Side-chain changes in an antibody Fv against Spt5

The target is transcription elongation factor Spt5 from Euryarchaeota: MGIYAVKTTASQETTVADMLADRDNPGVLSALVPSDVTAYVLVEAEDENAVDRAIDRIPHAHSMVEGQTSMQEVEHFLTPKPSVSGVNEGDVVEIISGPFKGEKARIKRIDESSEEVTVELHESTVPIPVTVRGDHIRVLDSEER

The starting design is an antibody Fv: VH: QVQLQESGPGLVAPSQSLSITCTVSGFSLTSSYVNWVRQPPGKGLEWLGMIDFDGDTGYNSALKSRLSISKDNSKSQVFLKMNSLHTDDTARYYCARKKKGALWYWGQGTTVTVSS VL: DIVLTQSPASLSASVGETVTITCRASGNVYDNLAWYQQKQGKSPQLLVYYGSNLADGVPSRFSGSGSGTQYSLKINSLQPDDFGSYYCQHGYDYTYTFGGGTKLEIK

The two are predicted to dock like this:
Amino acid sequence: MGIYAVKTTASQETTVADMLADRDNPGVLSALVPSDVTAYVLVEAEDENAVDRAIDRIPHAHSMVEGQTSMQEVEHFLTPKPSVSGVNEGDVVEIISGPFKGEKARIKRIDESSEEVTVELHESTVPIPVTVRGDHIRVLDSEER
Amino acid sequence: QVQLQESGPGLVAPSQSLSITCTVSGFSLTSSYVNWVRQPPGKGLEWLGMIDFDGDTGYNSALKSRLSISKDNSKSQVFLKMNSLHTDDTARYYCARKKKGALWYWGQGTTVTVSS
Amino acid sequence: DIVLTQSPASLSASVGETVTITCRASGNVYDNLAWYQQKQGKSPQLLVYYGSNLADGVPSRFSGSGSGTQYSLKINSLQPDDFGSYYCQHGYDYTYTFGGGTKLEIK
């Protein structure tokens, strides 16, 4: 029993993890997409051979990192981040869930204890503050604004 | 101990079919992938195809219309068939066990000559 | 399909020299790149898998490196037994390919 890292095509990590978990892959127990590292999936399996067999038939699963991933590294990737981590007042965001999905807005306030942000919608004729969850927004870079 | 051994016809006439058997030991075909590779005299390695533990196959796109790979798990045998032979198909044919993206174990190969 | 281009196609060197053989892929292979040695009249033998890991029993004077589309095999302090042909290989999603090979000859 061990934890193994699988290198994937960037942006396909969830697809690979779903195929590892949802298909009949003998010896594969679970798959996890790390929050802070792109292009990798962590796989809990009976042994290295189980992972090697499974990834050979999964598109976007390219190679396996030699050796096991330590439990300390796994726990690091499982530690929750606050959903408002990495946002700042004045940031321009896109709302990605809820009744305002697709709207661009500017962050006016951040409430870390409730994990919510108060935003002003760009297309409102009267600036009415709207409070949304931090995980319902995506920060836009200068080119998307 | 992992071993693979190819057995083939030696000499085959053009337009006929080639059949080669790879007999394996030291591992199970139900948990491993096997690849076929050939090497014409004095030339490089050319991948032909593979078969996975469930029996699904992949083929070299340039040769796909002429190739068929199958296996018998209970006999520990993998089969390569190639139709419509040309003299250019003269080569040493290998089977190899795949592991970790690479071909770790190779048979000694069998030479097939395509000649009238 | 990924195409692998090896260079040089042939190389002459003396015992004790260090040589480097390169393999360029037509697209990102995500370290799924292996190296093989083939001595005349023998089956290929695996040297390196996943770009940089030595196969069992391979002397440490061999090393693989690279990422993305550019990979190299380095042989430090050539021995008489190292002369032969070298191939890179990539395999992904039921499709495998070899480079054209590099023949390493004694000078």
């Amino acid at each position: 029993m061990g934890i193994y890292a699988v290198k994937t095509t960037a942006s396909q990590e969830t697809t690979v993890a779903d195929m590892l978990a949802d298909r009949d892959n003998p010896g594969v127990l679970s798959a996890l997409v790390p929050s802070d590292v792109t292009a990798y999936v962590l796989v809990e399996a009976e042994d290295e051979n189980a992972v090697d067999r499974a990834i050979d038939r999964i598109p976007h699963a390219h190679s396996m990192v030699e050796g096991q991933t330590s439990m300390q590294e796994v726990e690091h990737f499982l530690t929750p981040k606050p959903s408002v981590s990495g946002v700042n007042e004045g940031d321009v965001v896109e709302i990605i869930s809820g009744p305002f999905k697709g709207e661009k807005a500017r962050i006016k306030r951040i409430d870390e204890s409730s994990e919510e942000v108060t935003v002003e919608l760009h297309e409102s004729t009267v600036p009415i503050p709207v409070t949304v969850r931090g995980d319902h927004i995506r920060v836009l870079d200068s080119e998307e604004r | 101990q992992v071993q693979l051994q190819e057995s083939g016809p030696g000499l085959v006439a053009p337009s006929q079919s080639l059949s080669i058997t790879c007999t394996v030991s030291g591992f199970s075909l139900t948990s491993s992938y096997v690849n076929w590779v050939r090497q014409p005299p004095g030339k490089g390695l050319e991948w032909l195809g593979m078969i996975d533990f469930d029996g699904d196959t992949g083929y070299n796109s340039a040769l796909k219309s002429r190739l068929s790979i199958s296996k018998d798990n209970s006999k520990s045998q993998v089969f390569l068939k190639m139709n419509s032979l040309h003299t250019d198909d003269t080569a040493r044919y290998y089977c190899a066990r795949k592991k970790k993206g690479a071909l770790w174990y190779w048979g000694q190969g069998t030479t097939v000559t395509v000649s009238s | 399909d990924i195409v692998l281009t090896q260079s040089p196609a042939s190389l002459s060197a003396s015992v004790g020299e260090t040589v480097t053989i390169t393999c360029r892929a037509s697209g990102n292979v995500y370290d799924n790149l292996a190296w093989y040695q083939q001595k005349q009249g023998k089956s290929p033998q695996l040297l390196v898998y996943y770009g940089s890991n030595l196969a069992d029993g391979v002397p440490s004077r061999f090393s693989g490196s690279g990422s993305g589309t550019q990979y190299s095999l380095k042989i430090n302090s050539l021995q008489p037994d190292d002369f032969g042909s070298y191939y890179c290989q990539h395999g992904y999603d039921y499709t495998y390919t070899f480079g054209g090979g590099t023949k390493l000859e004694i000078k």

All structures and binding outcomes here come from a predictive model, and none is measured. Antibody residues are marked HC (heavy chain) or LC (light chain) and numbered sequentially along each chain; unmarked residues are the target's.

At the start, the heavy chain lies against a charged helical surface. HC Lys98 pairs with Asp56, HC Lys100 with Glu48 and Glu66, and HC Asp54 with Arg57. The light chain covers the stretch from His60 to Glu66, mostly with tyrosines.

Step 1 changes HC serine 31 to aspartate and LC tyrosine 92 to glutamine. The serine touches Arg53; the tyrosine rests on His60 and His62 and hydrogen-bonds to the His60 backbone. This variant's affinity is estimated to be higher than the starting design's, and it becomes the working design. HC Asp31 still touches Arg53, while LC Gln92 bonds to the backbone of Ile58 and Ala61. An amide suits exposed backbone and an acid suits a nearby arginine, so either change could be responsible.

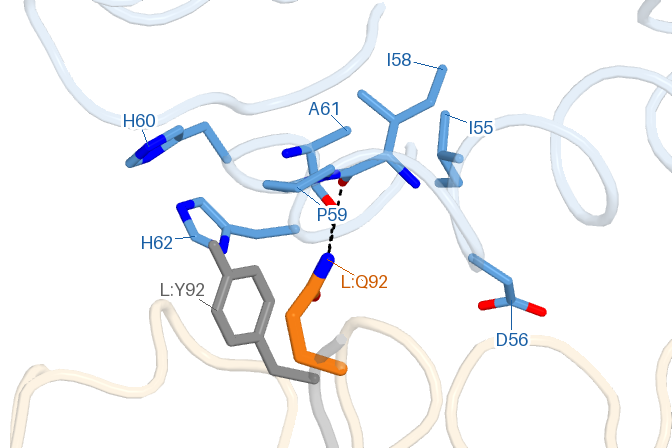
LC tyrosine 92 (gray) to glutamine (orange), with target residues including Ile58, His60 and Ala61 in blue. In every panel, a dashed line is a polar contact in that particular model; only those that persist from model to model count as bonds in the text.

Step 2 changes HC lysine 100 to phenylalanine. Besides its two salt bridges, the lysine makes a backbone hydrogen bond to Asp52. The change should leave binding about the same, so it is not kept. The ring lies against Glu48, Asp52 and Met64, and the backbone bond survives. The new packing may roughly repay the lost salt bridges.

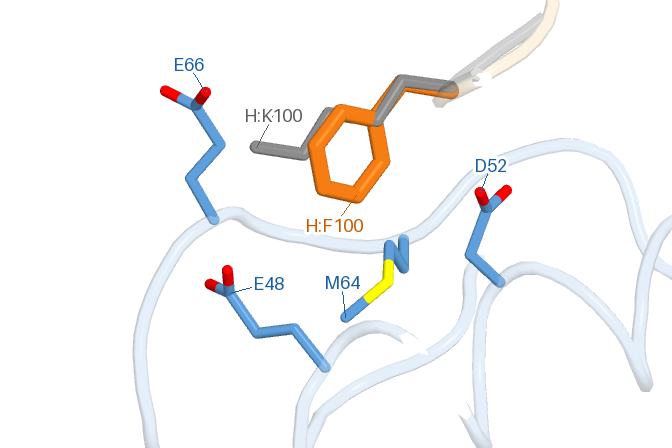
HC lysine 100 to phenylalanine, with Glu48, Asp52, Met64 and Glu66.

Step 3 combines HC lysine 100 to phenylalanine with LC asparagine 32 to arginine. The lysine bridges the two glutamates, and the asparagine bonds to the His62 backbone. This mutant should bind more avidly than the working design, and both changes are carried forward. HC Phe100 touches Asp52 and Met64. LC Arg32 keeps the backbone bond, lies along His62 and forms a salt bridge with Asp56. Since phenylalanine alone makes little difference, the arginine probably supplies the gain, being long enough to reach both helix and strand.

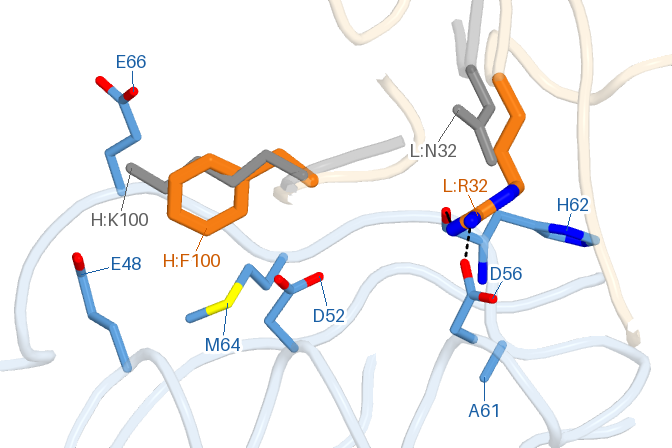
HC lysine 100 to phenylalanine and LC asparagine 32 to arginine, with Asp52, Asp56, His62 and Met64.

Step 4 changes HC glycine 101, which grazes Asp52 and Asp56, to serine. Affinity is estimated to be lower than the working design's, and the glycine stays. The serine makes no firmer contact with either acid. The loop may need glycine's backbone freedom, though the contacts do not establish this.

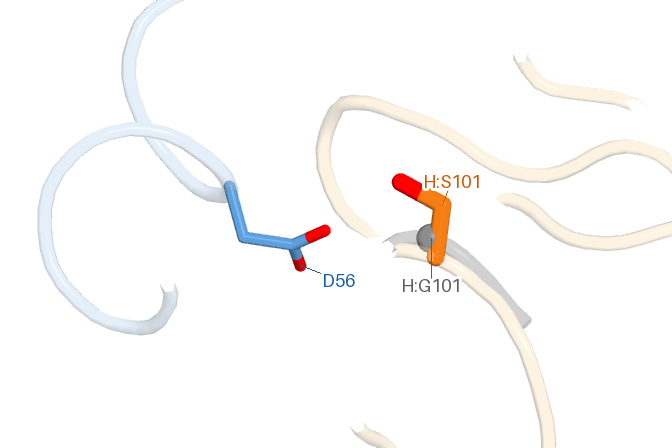
HC glycine 101 to serine, with Asp56.

Step 5 changes HC tyrosine 33 to serine and HC lysine 98 to tyrosine. HC Tyr33 touches Arg53 and Asp56 and bonds to the Arg53 backbone; the lysine pairs with Asp52 and Asp56. Together the changes should make little difference to binding, and neither is kept. HC Ser33 has no lasting contact, while HC Tyr98 touches and hydrogen-bonds to Asp56. One tyrosine may be standing in for the other.

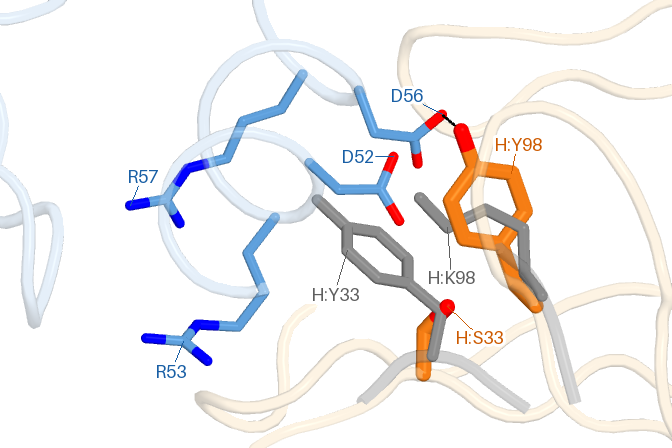
HC tyrosine 33 to serine and HC lysine 98 to tyrosine, with Asp52, Arg53 and Asp56.

Step 6 changes HC lysine 98, still paired with Asp52 and Asp56, to threonine. The mutant should bind more avidly, and it becomes the working design. The threonine only brushes Asp56, and LC Asp93 gains contact with Pro59. These contacts do not readily explain the gain; perhaps burying the lysine costs more than its salt bridges return.

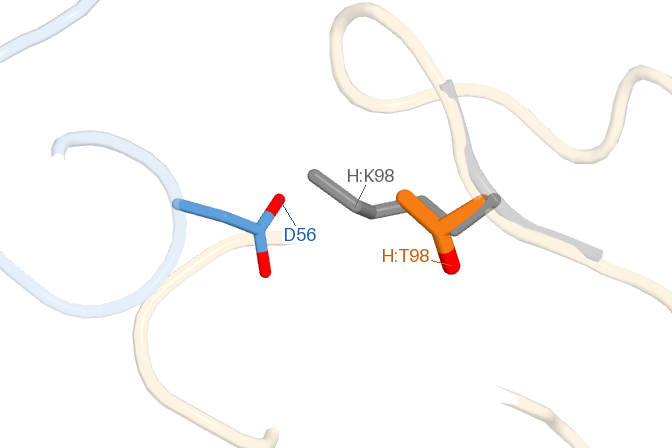
HC lysine 98 to threonine near Asp56, with the old binder laid onto the new pose.

Step 7 changes both HC tyrosine 33 and HC threonine 98 to lysine. The tyrosine rests on Arg53 and Asp56, and the threonine hardly reaches Asp56. Estimated affinity is far lower than the working design's, so both changes are dropped. Each lysine pairs with Asp56, but HC Asp52 loses its salt bridge to Arg57 and LC Tyr50 loses Met64. Undoing step 6 probably explains part of the loss, and crowding positive charges near LC Arg32 may add to it.

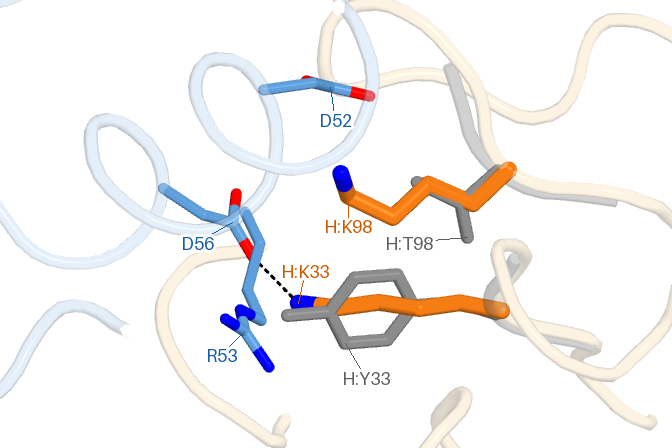
HC tyrosine 33 and HC threonine 98 to lysine near Asp52, Arg53 and Asp56, with the old binder laid onto the new pose.

Step 8 changes HC phenylalanine 100 to leucine and LC tyrosine 96 to proline. The phenylalanine lies against Glu48, Asp52 and Met64; the tyrosine touches and hydrogen-bonds to Asp56. Adding these changes should make binding much weaker, and they are set aside. The model cannot place this variant reliably, so its contacts are unknown. Proline cannot replace the tyrosine's hydrogen bond, but either change could be at fault.

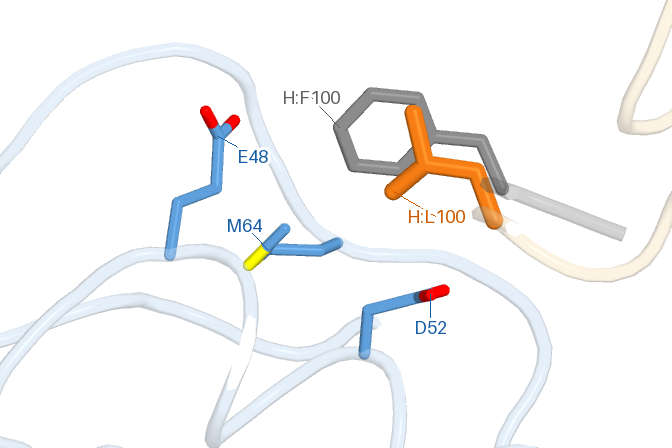
HC phenylalanine 100 to leucine, with Glu48, Asp52 and Met64.

Step 9 changes LC arginine 32, which links Asp56 and His62, to isoleucine. The mutant should bind far less avidly, so the arginine stays. Isoleucine still touches His62 but makes neither the salt bridge nor the backbone bond, suggesting that these polar contacts are what matters here.

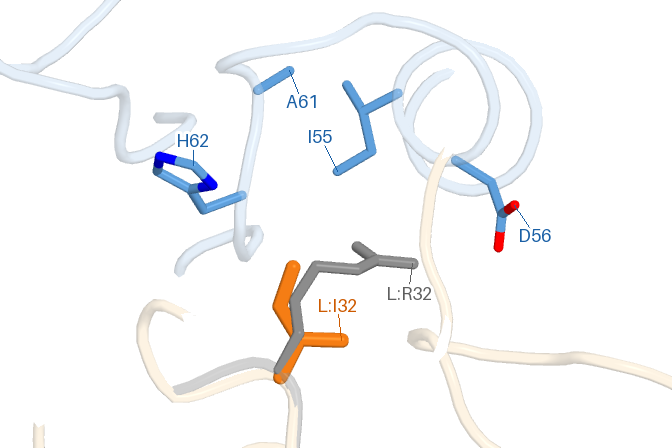
LC arginine 32 to isoleucine, with Asp56 and His62.

Step 10 changes HC lysine 99 to isoleucine and LC tyrosine 50 to serine. The lysine grazes Asp52; the tyrosine covers Ser63 and Met64 and bonds to the Met64 backbone. Affinity is estimated to fall far below the working design's, and neither change is kept. HC Ile99 remains marginal, LC Ser50 has no stable contact, and LC Tyr49 loses its bond to Glu66. The weakened hold along the strand is the likelier cause, though the changes are not tested separately.

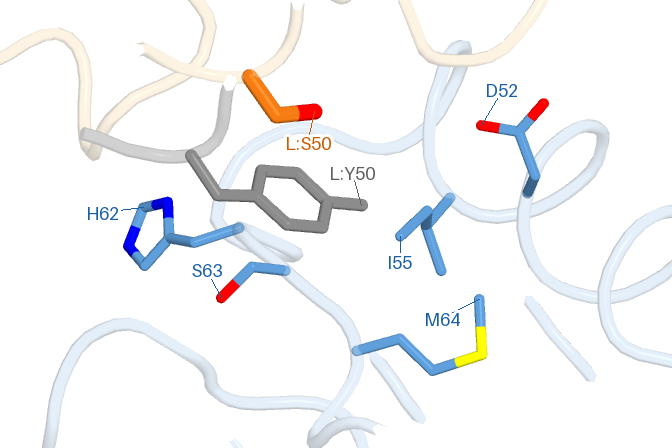
LC tyrosine 50 to serine, with Ser63 and Met64.

Step 11 changes HC phenylalanine 100 to serine and LC glutamine 92 to methionine. The ring sits on Glu48, Asp52 and Met64; the glutamine touches Pro59 and bonds to the backbone of Ile55, Ile58 and Ala61. The pair should make binding much weaker and is discarded. No dependable placement emerges. Serine lacks the ring's surface and methionine lacks the amide, so both may contribute.

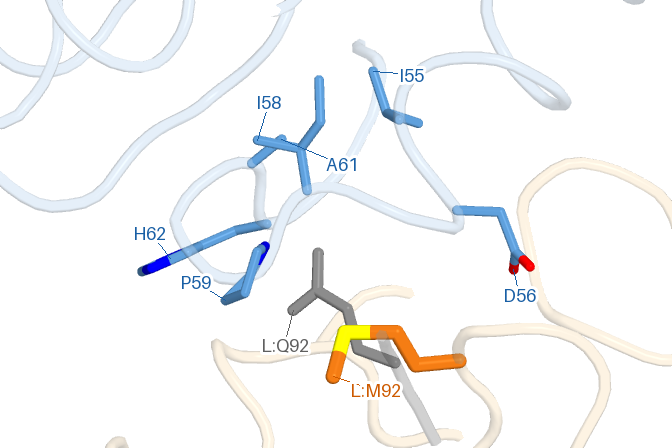
LC glutamine 92 to methionine, with Ile55, Ile58, Pro59 and Ala61.

Step 12 changes LC aspartate 93 to asparagine. The aspartate touches Pro59 and shares a backbone-to-backbone hydrogen bond with Asp56. The mutant should bind much as the working design does, and the aspartate stays. Asparagine keeps both contacts, which suggests that the charge matters little here.

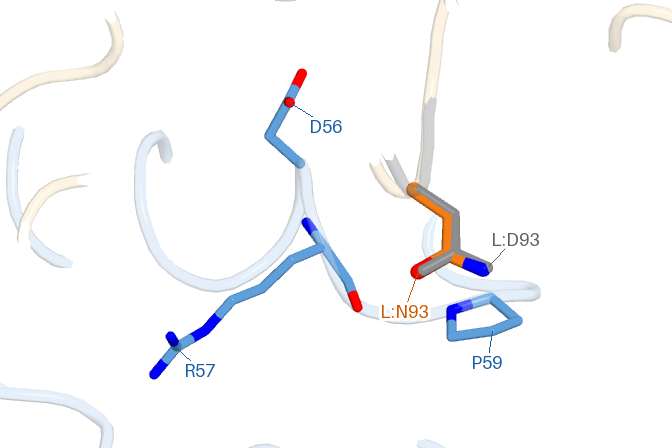
LC aspartate 93 to asparagine, with Asp56, Arg57 and Pro59.

Step 13 changes HC phenylalanine 100 to leucine and LC tyrosine 30 to aspartate. The phenylalanine spans Glu48, Asp52 and Met64, and the tyrosine leans on His62. This variant's estimated affinity is far lower, and it is not carried forward. Of those three partners, HC Leu100 keeps only Asp52. LC Asp30 hydrogen-bonds to His62, while LC Tyr50 loses Met64. Poorer coverage of Met64 may matter, but neither change can be singled out.

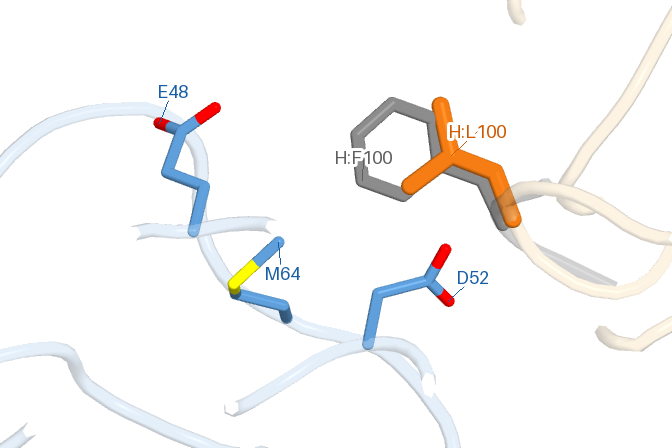
HC phenylalanine 100 to leucine, beside Glu48, Asp52 and Met64.

Step 14 changes HC aspartate 31 to isoleucine and LC glutamine 92 back to tyrosine. The aspartate now only skims Arg53, while the glutamine holds the backbone of Ile55, Ile58 and Ala61. These changes should make binding much weaker, and both are dropped. HC Ile31 rests against Arg53. LC Tyr92 touches Ile58 and Pro59 without the glutamine's hydrogen bonds, a plausible cause, although as in step 1 the two positions change together.

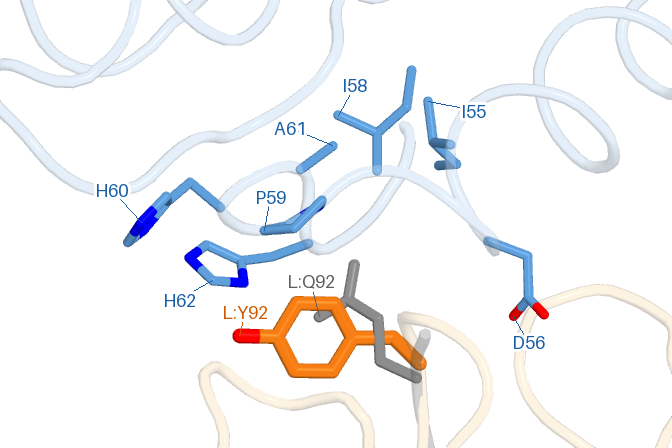
LC glutamine 92 to tyrosine, with Ile55, Ile58, Pro59 and Ala61.

Step 15 changes LC asparagine 53 to tyrosine and LC glycine 91 to lysine. The old residues lightly touch Glu66 and Asp56, respectively. The mutant should bind far less avidly, so the working design stands. LC Tyr53 lies against Glu66 and LC Lys91 pairs with Asp56, but LC Arg32 loses its salt bridge and LC Gln92 its bonds to Ile55 and Ile58. The lysine may be displacing better-placed neighbours, though its effect is not isolated.

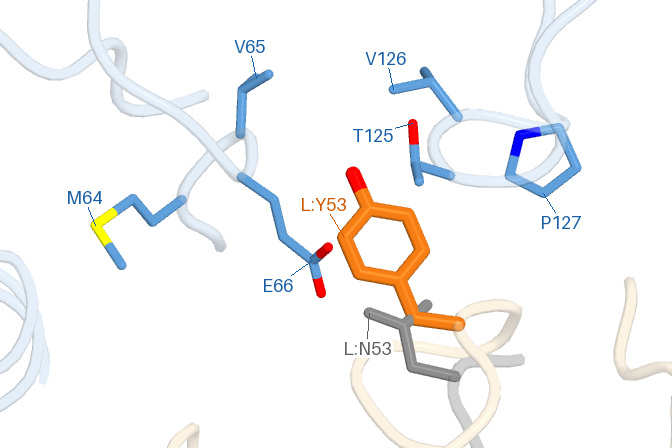
LC asparagine 53 to tyrosine, with Met64, Val65 and Glu66.

The best design overall is the one from step 6: VH: QVQLQESGPGLVAPSQSLSITCTVSGFSLTDSYVNWVRQPPGKGLEWLGMIDFDGDTGYNSALKSRLSISKDNSKSQVFLKMNSLHTDDTARYYCARTKFGALWYWGQGTTVTVSS VL: DIVLTQSPASLSASVGETVTITCRASGNVYDRLAWYQQKQGKSPQLLVYYGSNLADGVPSRFSGSGSGTQYSLKINSLQPDDFGSYYCQHGQDYTYTFGGGTKLEIK

It carries HC Asp31, HC Thr98, HC Phe100, LC Arg32 and LC Gln92. It is predicted to bind far better than the starting design, and its interface is modelled with confidence.

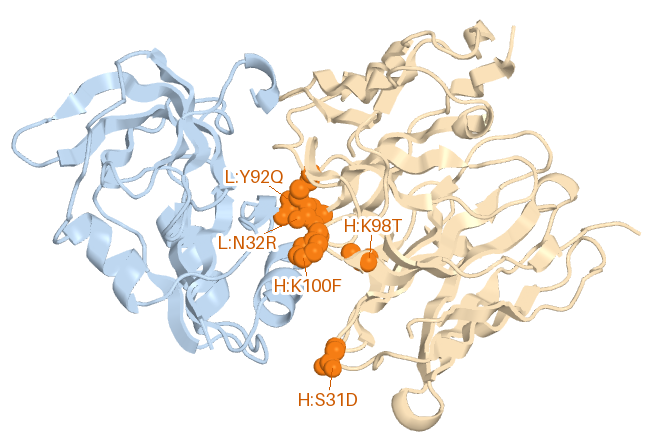
The final complex, with the target pale blue, the binder pale orange and the changed side chains as orange spheres.

The predictions favor a binder that holds both the helix around Asp56 and the strand from His62 to Met64. The clearest preference is for arginine at LC 32, which reaches both. Paired changes also point to a backbone-binding amide at LC 92 and to aromatic rings beside Met64 at LC 50 and HC 100, although phenylalanine there on its own only matches lysine. In the final model, HC Tyr33 and LC Tyr96 flank Asp56, LC Tyr30 covers His62, and HC Asp52, HC Phe53 and HC Asp54 engage Arg57.

The predictions also favor threonine over lysine at HC 98 and glycine over serine at HC 101, while LC 93 accepts aspartate or asparagine. They argue against crowding extra lysines around Asp56, trading the polar side chains at LC 32 and LC 92 for hydrophobic ones, and shrinking the rings beside Met64.